Q: The target is a DUF771 domain-containing protein from Carnobacteriaceae.

Target sequence: MQTLDIQVQVPEDHVLIKRTELDELKNNDLTGKVWEMKDLSQATRRSADWLKEYILYPYRSDLEAFVKYPRGKGDRWKFGAKQMSRWLEDHLEEVM

Starting antibody Fv: VH: QVQLVQSGAEVKKPGSSVKVSCKASGYTITFSFMHWVRQAPGQGLEWIGYIFPYEDKIEYNQKFKDKATITADESTNTAYMELSSLRSEDTAVYYCARILIKESYWGQGTLVTVSS VL: DIQMTQSPSTLSASVGDRVTITCSASSSVFDIHWYQQKPGKAPKLLIYTTSKLASGVPARFSGSGSGTEFTLTISSLQPDDFATYYCHQFETKPWTFGQGTKVEVK

Predicted starting complex, target first:
């Protein structure tokens, strides 16, 4: 059996990664995603009531730029996922 | 500066009622939870309940559901707790508190003494 | 309801002693607070979220633990530390406190 050895150069602005690693990176990218309360609860491992009492209302002035606070019956919480995740990382002492 | 100032001590007869006030300054009670906690003489702390005025939400510890009534007046930035049908075992210091993650603010306490 | 049980209920100690107070939860909690209370005063937040010192609290205080078992430690007891200490779970309502640990002079 004969084989042909070929050298293929990876461009300087590119890297080789496994497809599974690329898929994982794409799944973890929060850009443009909107969270609901369930997503925030999963990310923080805190109940909705806990989050309201300790995070969402105490830090309303910080968060209202990317958090939609419900204004009445049937209105739902919405969070900019990337912005909320970044805020949580900057406030780990409050959340964790 | 956040400050909670409670009404003065009360001496009450069994069967009467009392209303304890808690005036907040340095923040608005509208968007905050105000908790009530009691401490019987020589005893530990017991949570009574809270009010969250923005949502008109009030929760009570089941032990106090028929004893305490928690209200708030947003125009005066003041929370209230009324105790009804007072008995000697209701004798305690009653605190209002704003409890956050990194900080807690407590009123100075109101001694309610129930005696014949 | 989550019950909090402190041990010991009373502790006699001398200035300079290492003091350890434990708090057991009846079911797992993420974090607890520790409060210090002196006679005639409101409780004062000492440790938040299990291990973090509240503002102005001396470094001789430390907290640790997870799940159902938590510990408050005073590495070298000072005269100002004679007080009653309470653990507090704030994860679910009703909020519950430990029964208290009175640290008194030996």

A: Every structure and outcome here comes from computer prediction, not laboratory measurement.

Q: Numbering each chain sequentially, and leaving VH or VL off only the target's residues, what happens with arginine in place of VH Phe33, which rests against Glu53?

A: The calculation strongly disfavors it, and no reliable pose emerges. Even beside an acid, a flexible charged chain apparently cannot replace this ring.

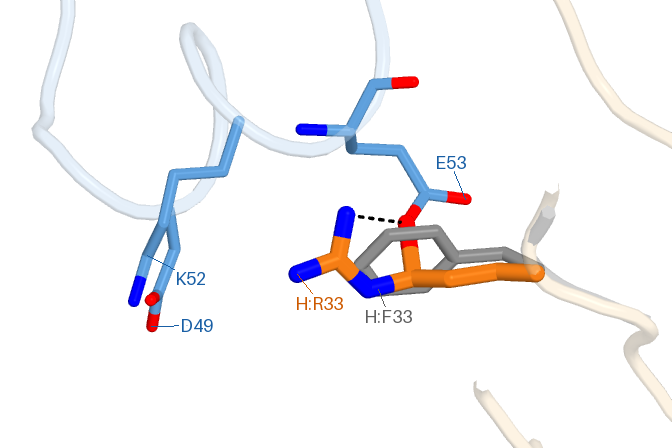
Arginine in place of VH Phe33 near Asp49, Lys52 and Glu53, with old side chain gray, new orange and target residues blue. Each close-up shows one of several predicted models, with close polar atoms joined by dashes; only those that persist from model to model count as bonds in the text.

Q: VH Glu55 forms a salt bridge with Lys52 and a hydrogen bond with Tyr57. What about asparagine in its place?

A: That is disfavored. Asparagine keeps no stable contact, probably because it is shorter and uncharged.

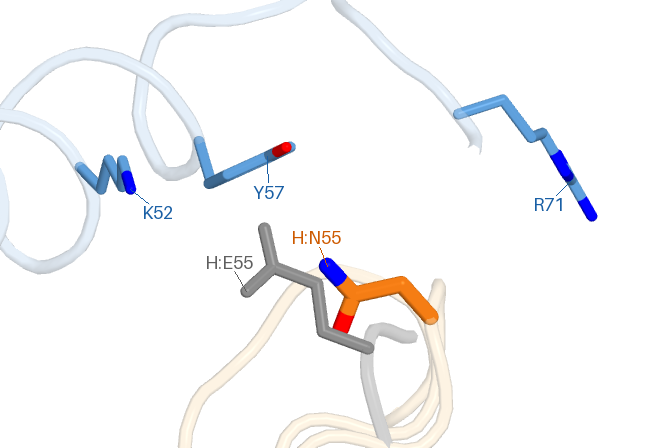
Asparagine in place of VH Glu55, with Lys52, Tyr57 and Arg71.

Q: Next is leucine in place of VH Ile101, which lies against Trp50, Tyr54 and Glu94, with glutamine in place of VL Glu91, which grazes Trp50.

A: The calculation is indifferent. Leucine keeps the same partners, while glutamine has no lasting contact. The mutations could each be neutral or could cancel.

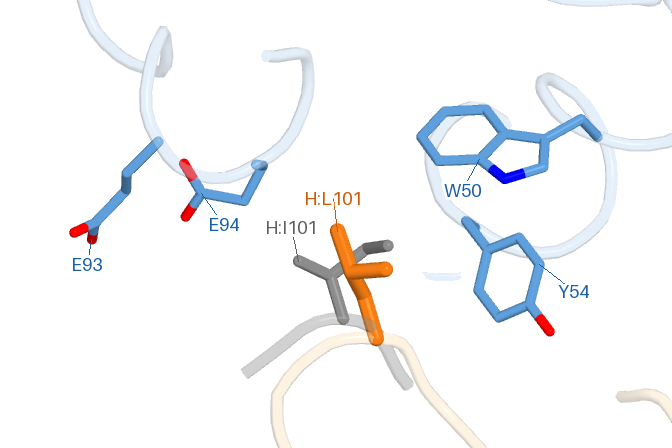
Leucine in place of VH Ile101, with Trp50, Tyr54, Glu93 and Glu94.

Q: And phenylalanine in place of VH Tyr54, which leans on Tyr57?

A: It ties with the incumbent, still the starting design. The ring moves to Pro70 and Arg71, VH Phe33 gains Lys52, and VH Phe31 loses Arg60, seemingly an even trade.

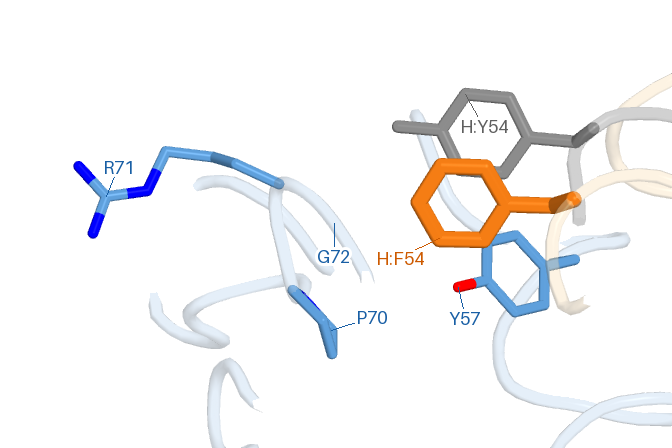
Phenylalanine in place of VH Tyr54, with Tyr57, Pro70, Arg71 and Gly72.

Q: How about alanine in place of VH Ser32, which has no regular partner, and isoleucine in place of VH Phe52, which touches Tyr57?

A: The pair is favored and becomes the incumbent. Isoleucine keeps Tyr57, and alanine makes no firm contact. VH Phe33 adds Lys52 and Tyr57, and VH Tyr54 hydrogen-bonds to the Tyr69 backbone. Less bulk may let these neighbors settle closer, though neither mutation can be credited alone.

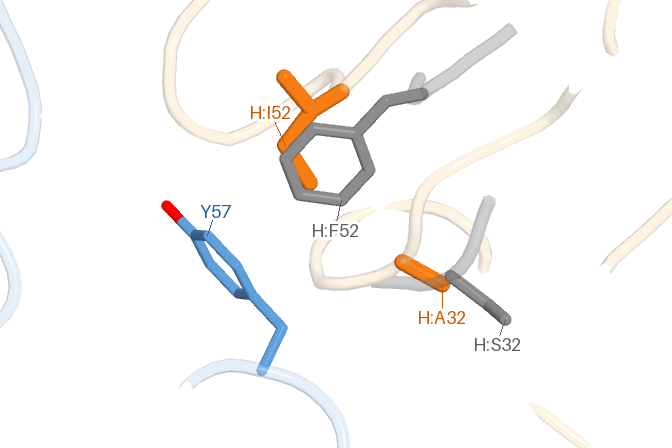
Isoleucine in place of VH Phe52 and alanine in place of VH Ser32, with Tyr57.

Q: VH Phe31 sits against Arg60. What does proline in its place do?

A: The calculation disfavors it. Proline touches Tyr57 instead, and VH Tyr54 takes up Arg60, while VL Phe90 loses Tyr54. Removing the aromatic ring or constraining the loop may outweigh the new contacts.

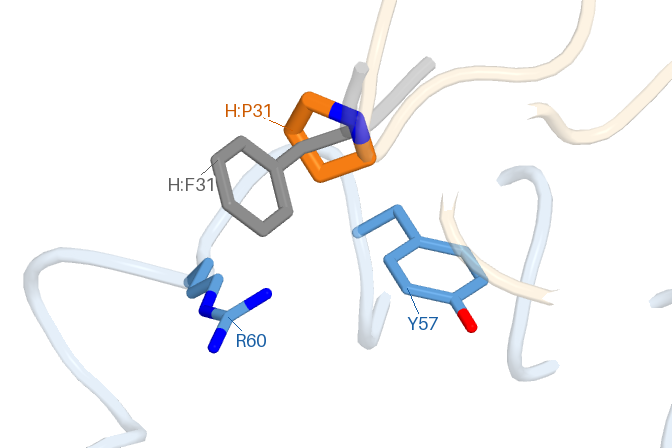
Proline in place of VH Phe31, with Tyr57 and Arg60.

Q: Consider leucine in place of VH Ile52, on Tyr57, plus phenylalanine in place of VH Tyr54, which contacts Tyr57, Pro70 and Arg71 and bonds to the Tyr69 backbone.

A: Little changes. Leucine holds Tyr57, and phenylalanine covers Tyr57, Tyr69 and Arg71. The lost hydroxyl and its hydrogen bond appear dispensable.

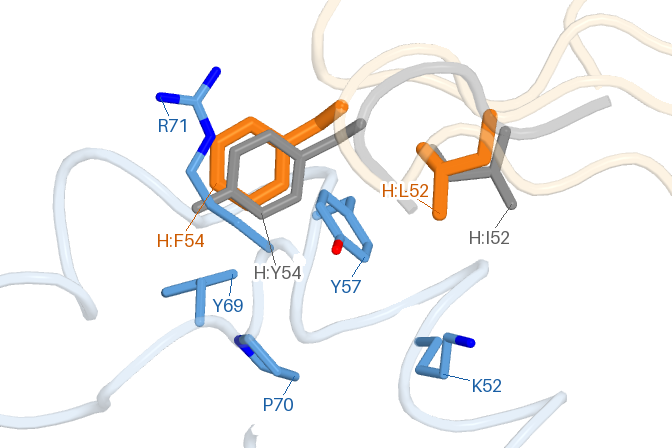
Phenylalanine in place of VH Tyr54 and leucine in place of VH Ile52, with Lys52, Tyr57, Tyr69, Pro70 and Arg71.

Q: VH Phe33 now spans Lys52, Glu53 and Tyr57, and VH Ile101 meets Trp50 and Tyr54. What about glutamate in place of the first and lysine in place of the second?

A: This design is heavily disfavored, with no dependable pose. Both mutations put charge where nonpolar side chains meet the target, and either could be responsible.

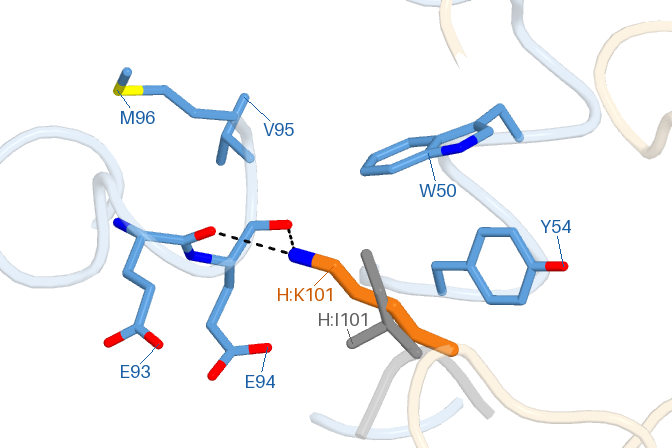
Lysine in place of VH Ile101, with Trp50, Tyr54, Glu93, Glu94, Val95 and Met96.

Q: What of leucine alone in place of VH Ile101, against Trp50 and Tyr54?

A: Favored by the calculation, it is carried forward. Leucine keeps both rings, while VH Phe33 and VH Tyr50 gain Asp49, the latter with a hydrogen bond. VH Glu59 no longer crowds that like-charged residue. Different branching may improve the seating; the earlier tie involved another background and a second mutation.

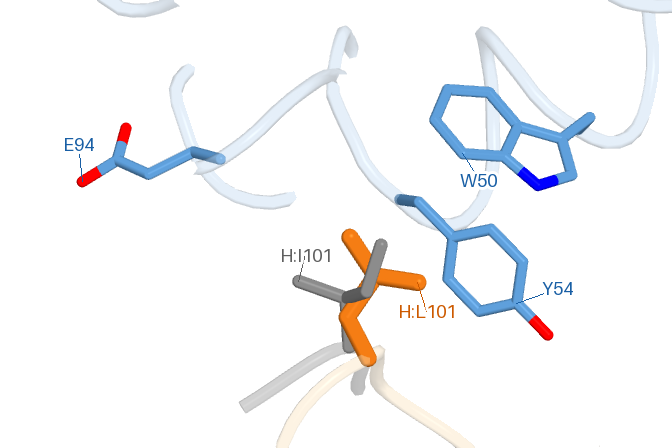
Leucine in place of VH Ile101, with Trp50, Tyr54 and Glu94.

Q: And aspartate in place of VH Glu103, which has no consistent target contact?

A: It makes no real difference. Aspartate also stays clear, so shortening this acid probably goes unnoticed.

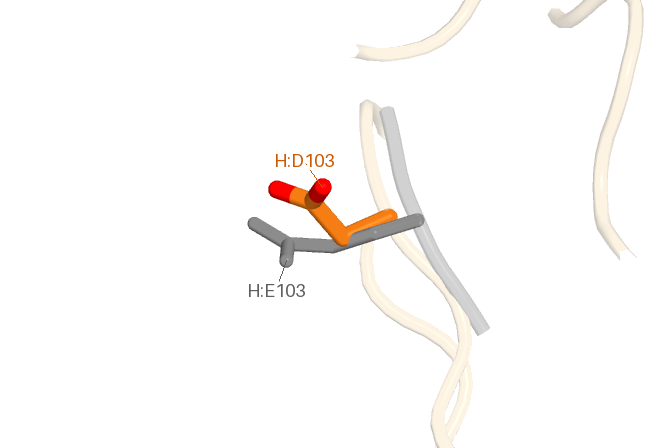
Aspartate in place of VH Glu103, with no target residue near enough to draw.

Q: VH Leu100 rests on Pro58. How does methionine fare in its place?

A: It comes out level. Methionine only brushes Tyr54 and Pro58, and VH Leu101 loses Trp50, suggesting some tolerance for looser packing.

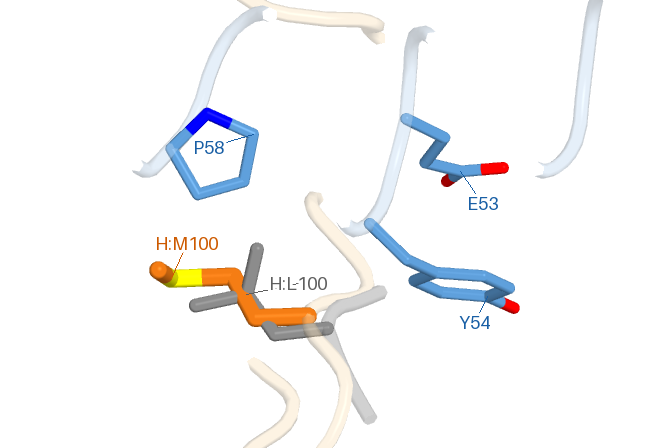
Methionine in place of VH Leu100, with Glu53, Tyr54 and Pro58.

Q: Take leucine in place of VH Ile52, beside Tyr57, with glutamate in place of VH Leu101, on Trp50 and Tyr54.

A: The calculation sharply disfavors them. Leucine retains Tyr57, but glutamate keeps only Tyr54, and VH Phe33 and VH Tyr50 lose Asp49. Since that leucine was tolerated in an earlier pair, the likelier cause is an acid against aromatic rings near Glu93 and Glu94.

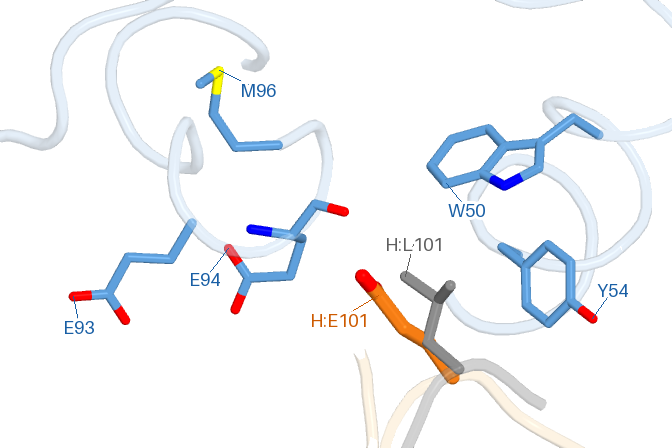
Glutamate in place of VH Leu101, with Trp50, Tyr54, Glu93, Glu94 and Met96.

Q: What about valine in place of VH Ala32, which skims Tyr57, and arginine in place of VL His33, which hydrogen-bonds to Tyr54?

A: Together they are disfavored. Valine has no persistent contact, arginine hardly reaches Tyr54, and VH Tyr50 loses its bond to Asp49. Lost hydrogen bonds may outweigh the salt bridges gained elsewhere.

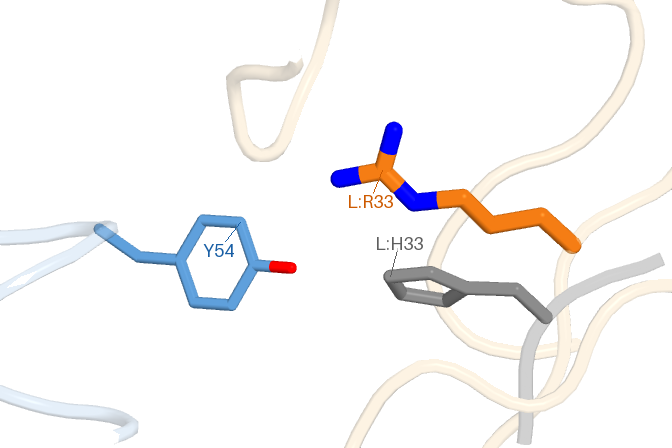
Arginine in place of VL His33, with Tyr54.

Q: Now tyrosine in place of VH Ile52, on Tyr57, and threonine in place of VH Ile99, which lightly touches Glu53 and Tyr54?

A: These are disfavored by a wide margin. Tyrosine keeps Tyr57 and threonine hydrogen-bonds to Glu53, but VH Phe31 loses Arg60, and VH Phe33 and VH Tyr50 lose Asp49. The larger ring may displace its neighbors, though threonine could share the blame.

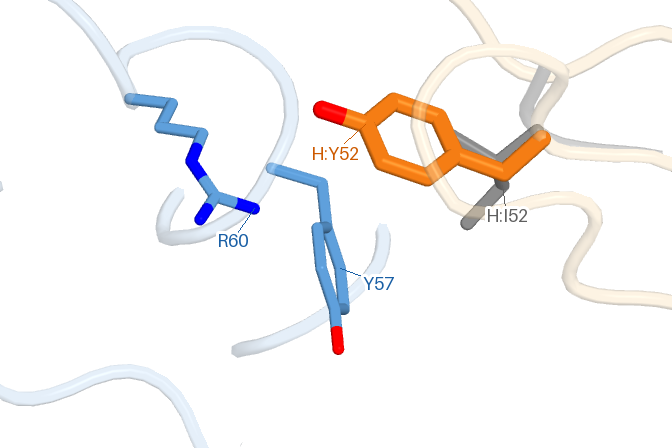
Tyrosine in place of VH Ile52, with Tyr57 and Arg60, the old binder overlaid on the new pose.

Q: And arginine in place of VH Ile99, at the fringe of Glu53 and Tyr54?

A: The calculation favors it, making this the incumbent. Arginine lies along both, forming a salt bridge with Glu53 and a hydrogen bond with Tyr54. Its reach and charge plausibly more than repay VL Phe90 losing Tyr54.

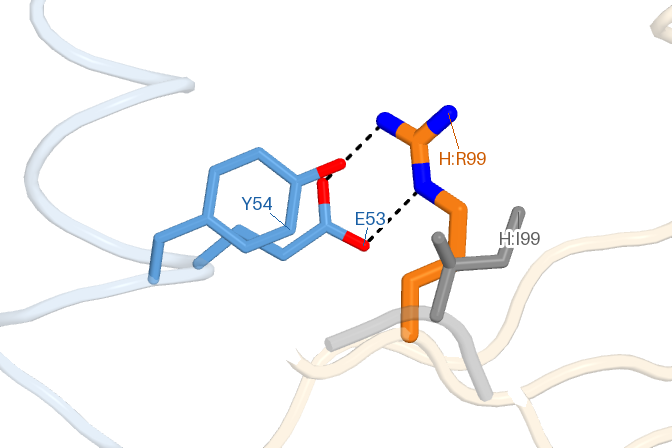
Arginine in place of VH Ile99, with Glu53 and Tyr54.

Q: What about leucine in place of VH Ala32, just touching Tyr57, with alanine in place of VH Leu100, on Pro58?

A: That combination is disfavored. The new leucine reaches Tyr57 and Pro58, but alanine merely grazes Tyr54, and VH Leu101 loses Trp50. Bulk added on one loop apparently does not replace bulk removed from the other.

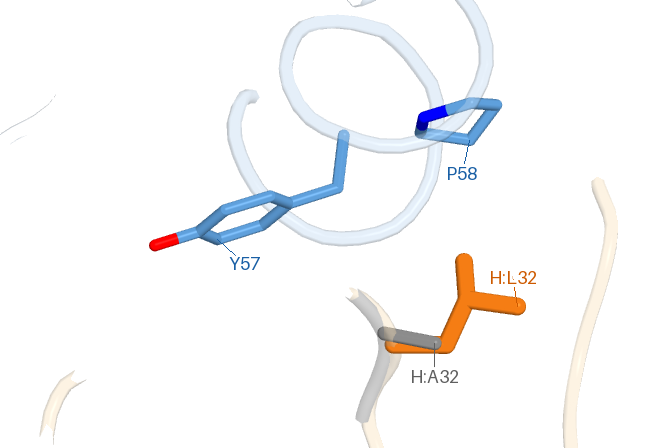
Leucine in place of VH Ala32, with Tyr57 and Pro58.

Q: VH Phe33 covers Asp49, Lys52, Glu53 and Tyr57, and VL Phe90 meets Trp50. What happens with aspartate in place of the former and serine in place of the latter?

A: The calculation strongly disfavors this. The pose shifts, with aspartate against the like-charged Glu53 and serine hydrogen-bonded to Tyr54. Repulsion and the loss of both rings probably contribute.

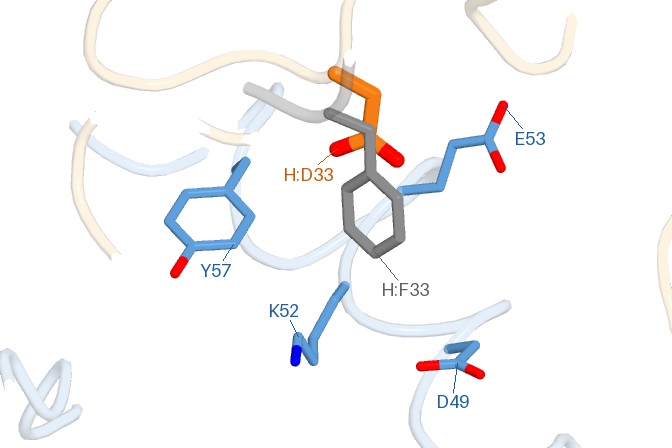
Aspartate in place of VH Phe33, with Asp49, Lys52, Glu53 and Tyr57.

Q: Which design is best overall?

A: The one carrying VH Ala32, VH Ile52, VH Arg99 and VH Leu101. It is greatly favored over the start, with a confidently predicted interface.

Its sequence: VH: QVQLVQSGAEVKKPGSSVKVSCKASGYTITFAFMHWVRQAPGQGLEWIGYIIPYEDKIEYNQKFKDKATITADESTNTAYMELSSLRSEDTAVYYCARRLLKESYWGQGTLVTVSS VL: DIQMTQSPSTLSASVGDRVTITCSASSSVFDIHWYQQKPGKAPKLLIYTTSKLASGVPARFSGSGSGTEFTLTISSLQPDDFATYYCHQFETKPWTFGQGTKVEVK

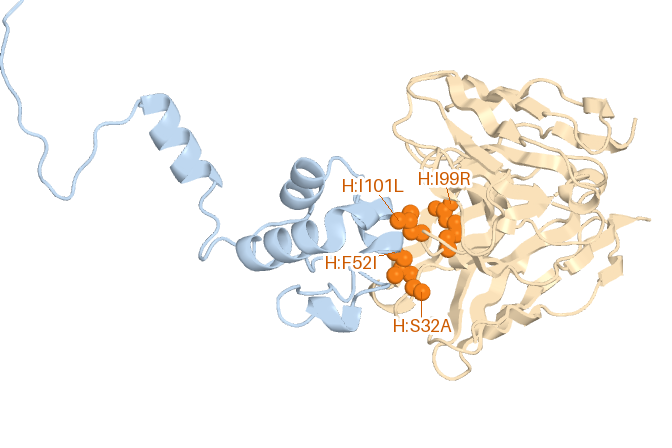
The final complex, target pale blue and binder pale orange, with side chains differing from the start as orange spheres.

Q: What does this target want from a binder?

A: The predictions favor nonpolar packing around the target's Trp50, Tyr54 and Tyr57, with well-placed charges. That means a ring at VH Phe33, leucine at VH position 101, and isoleucine or leucine at VH position 52, accompanied by the small VH Ala32. VH Arg99 pairs with Glu53, and VH Glu55 with Lys52.

They also favor keeping VH Phe31, an aromatic at VH position 54, and leucine or methionine at VH position 100. VH Tyr50, VL His33 and VL Phe90 contribute contacts, though none is tested alone.

Designs with charge at VH positions 33 or 101 fare very badly, and those removing the acid at VH position 55 or enlarging VH Ala32 also lose, although most of these mutations come in pairs. Whether any design really binds remains unknown.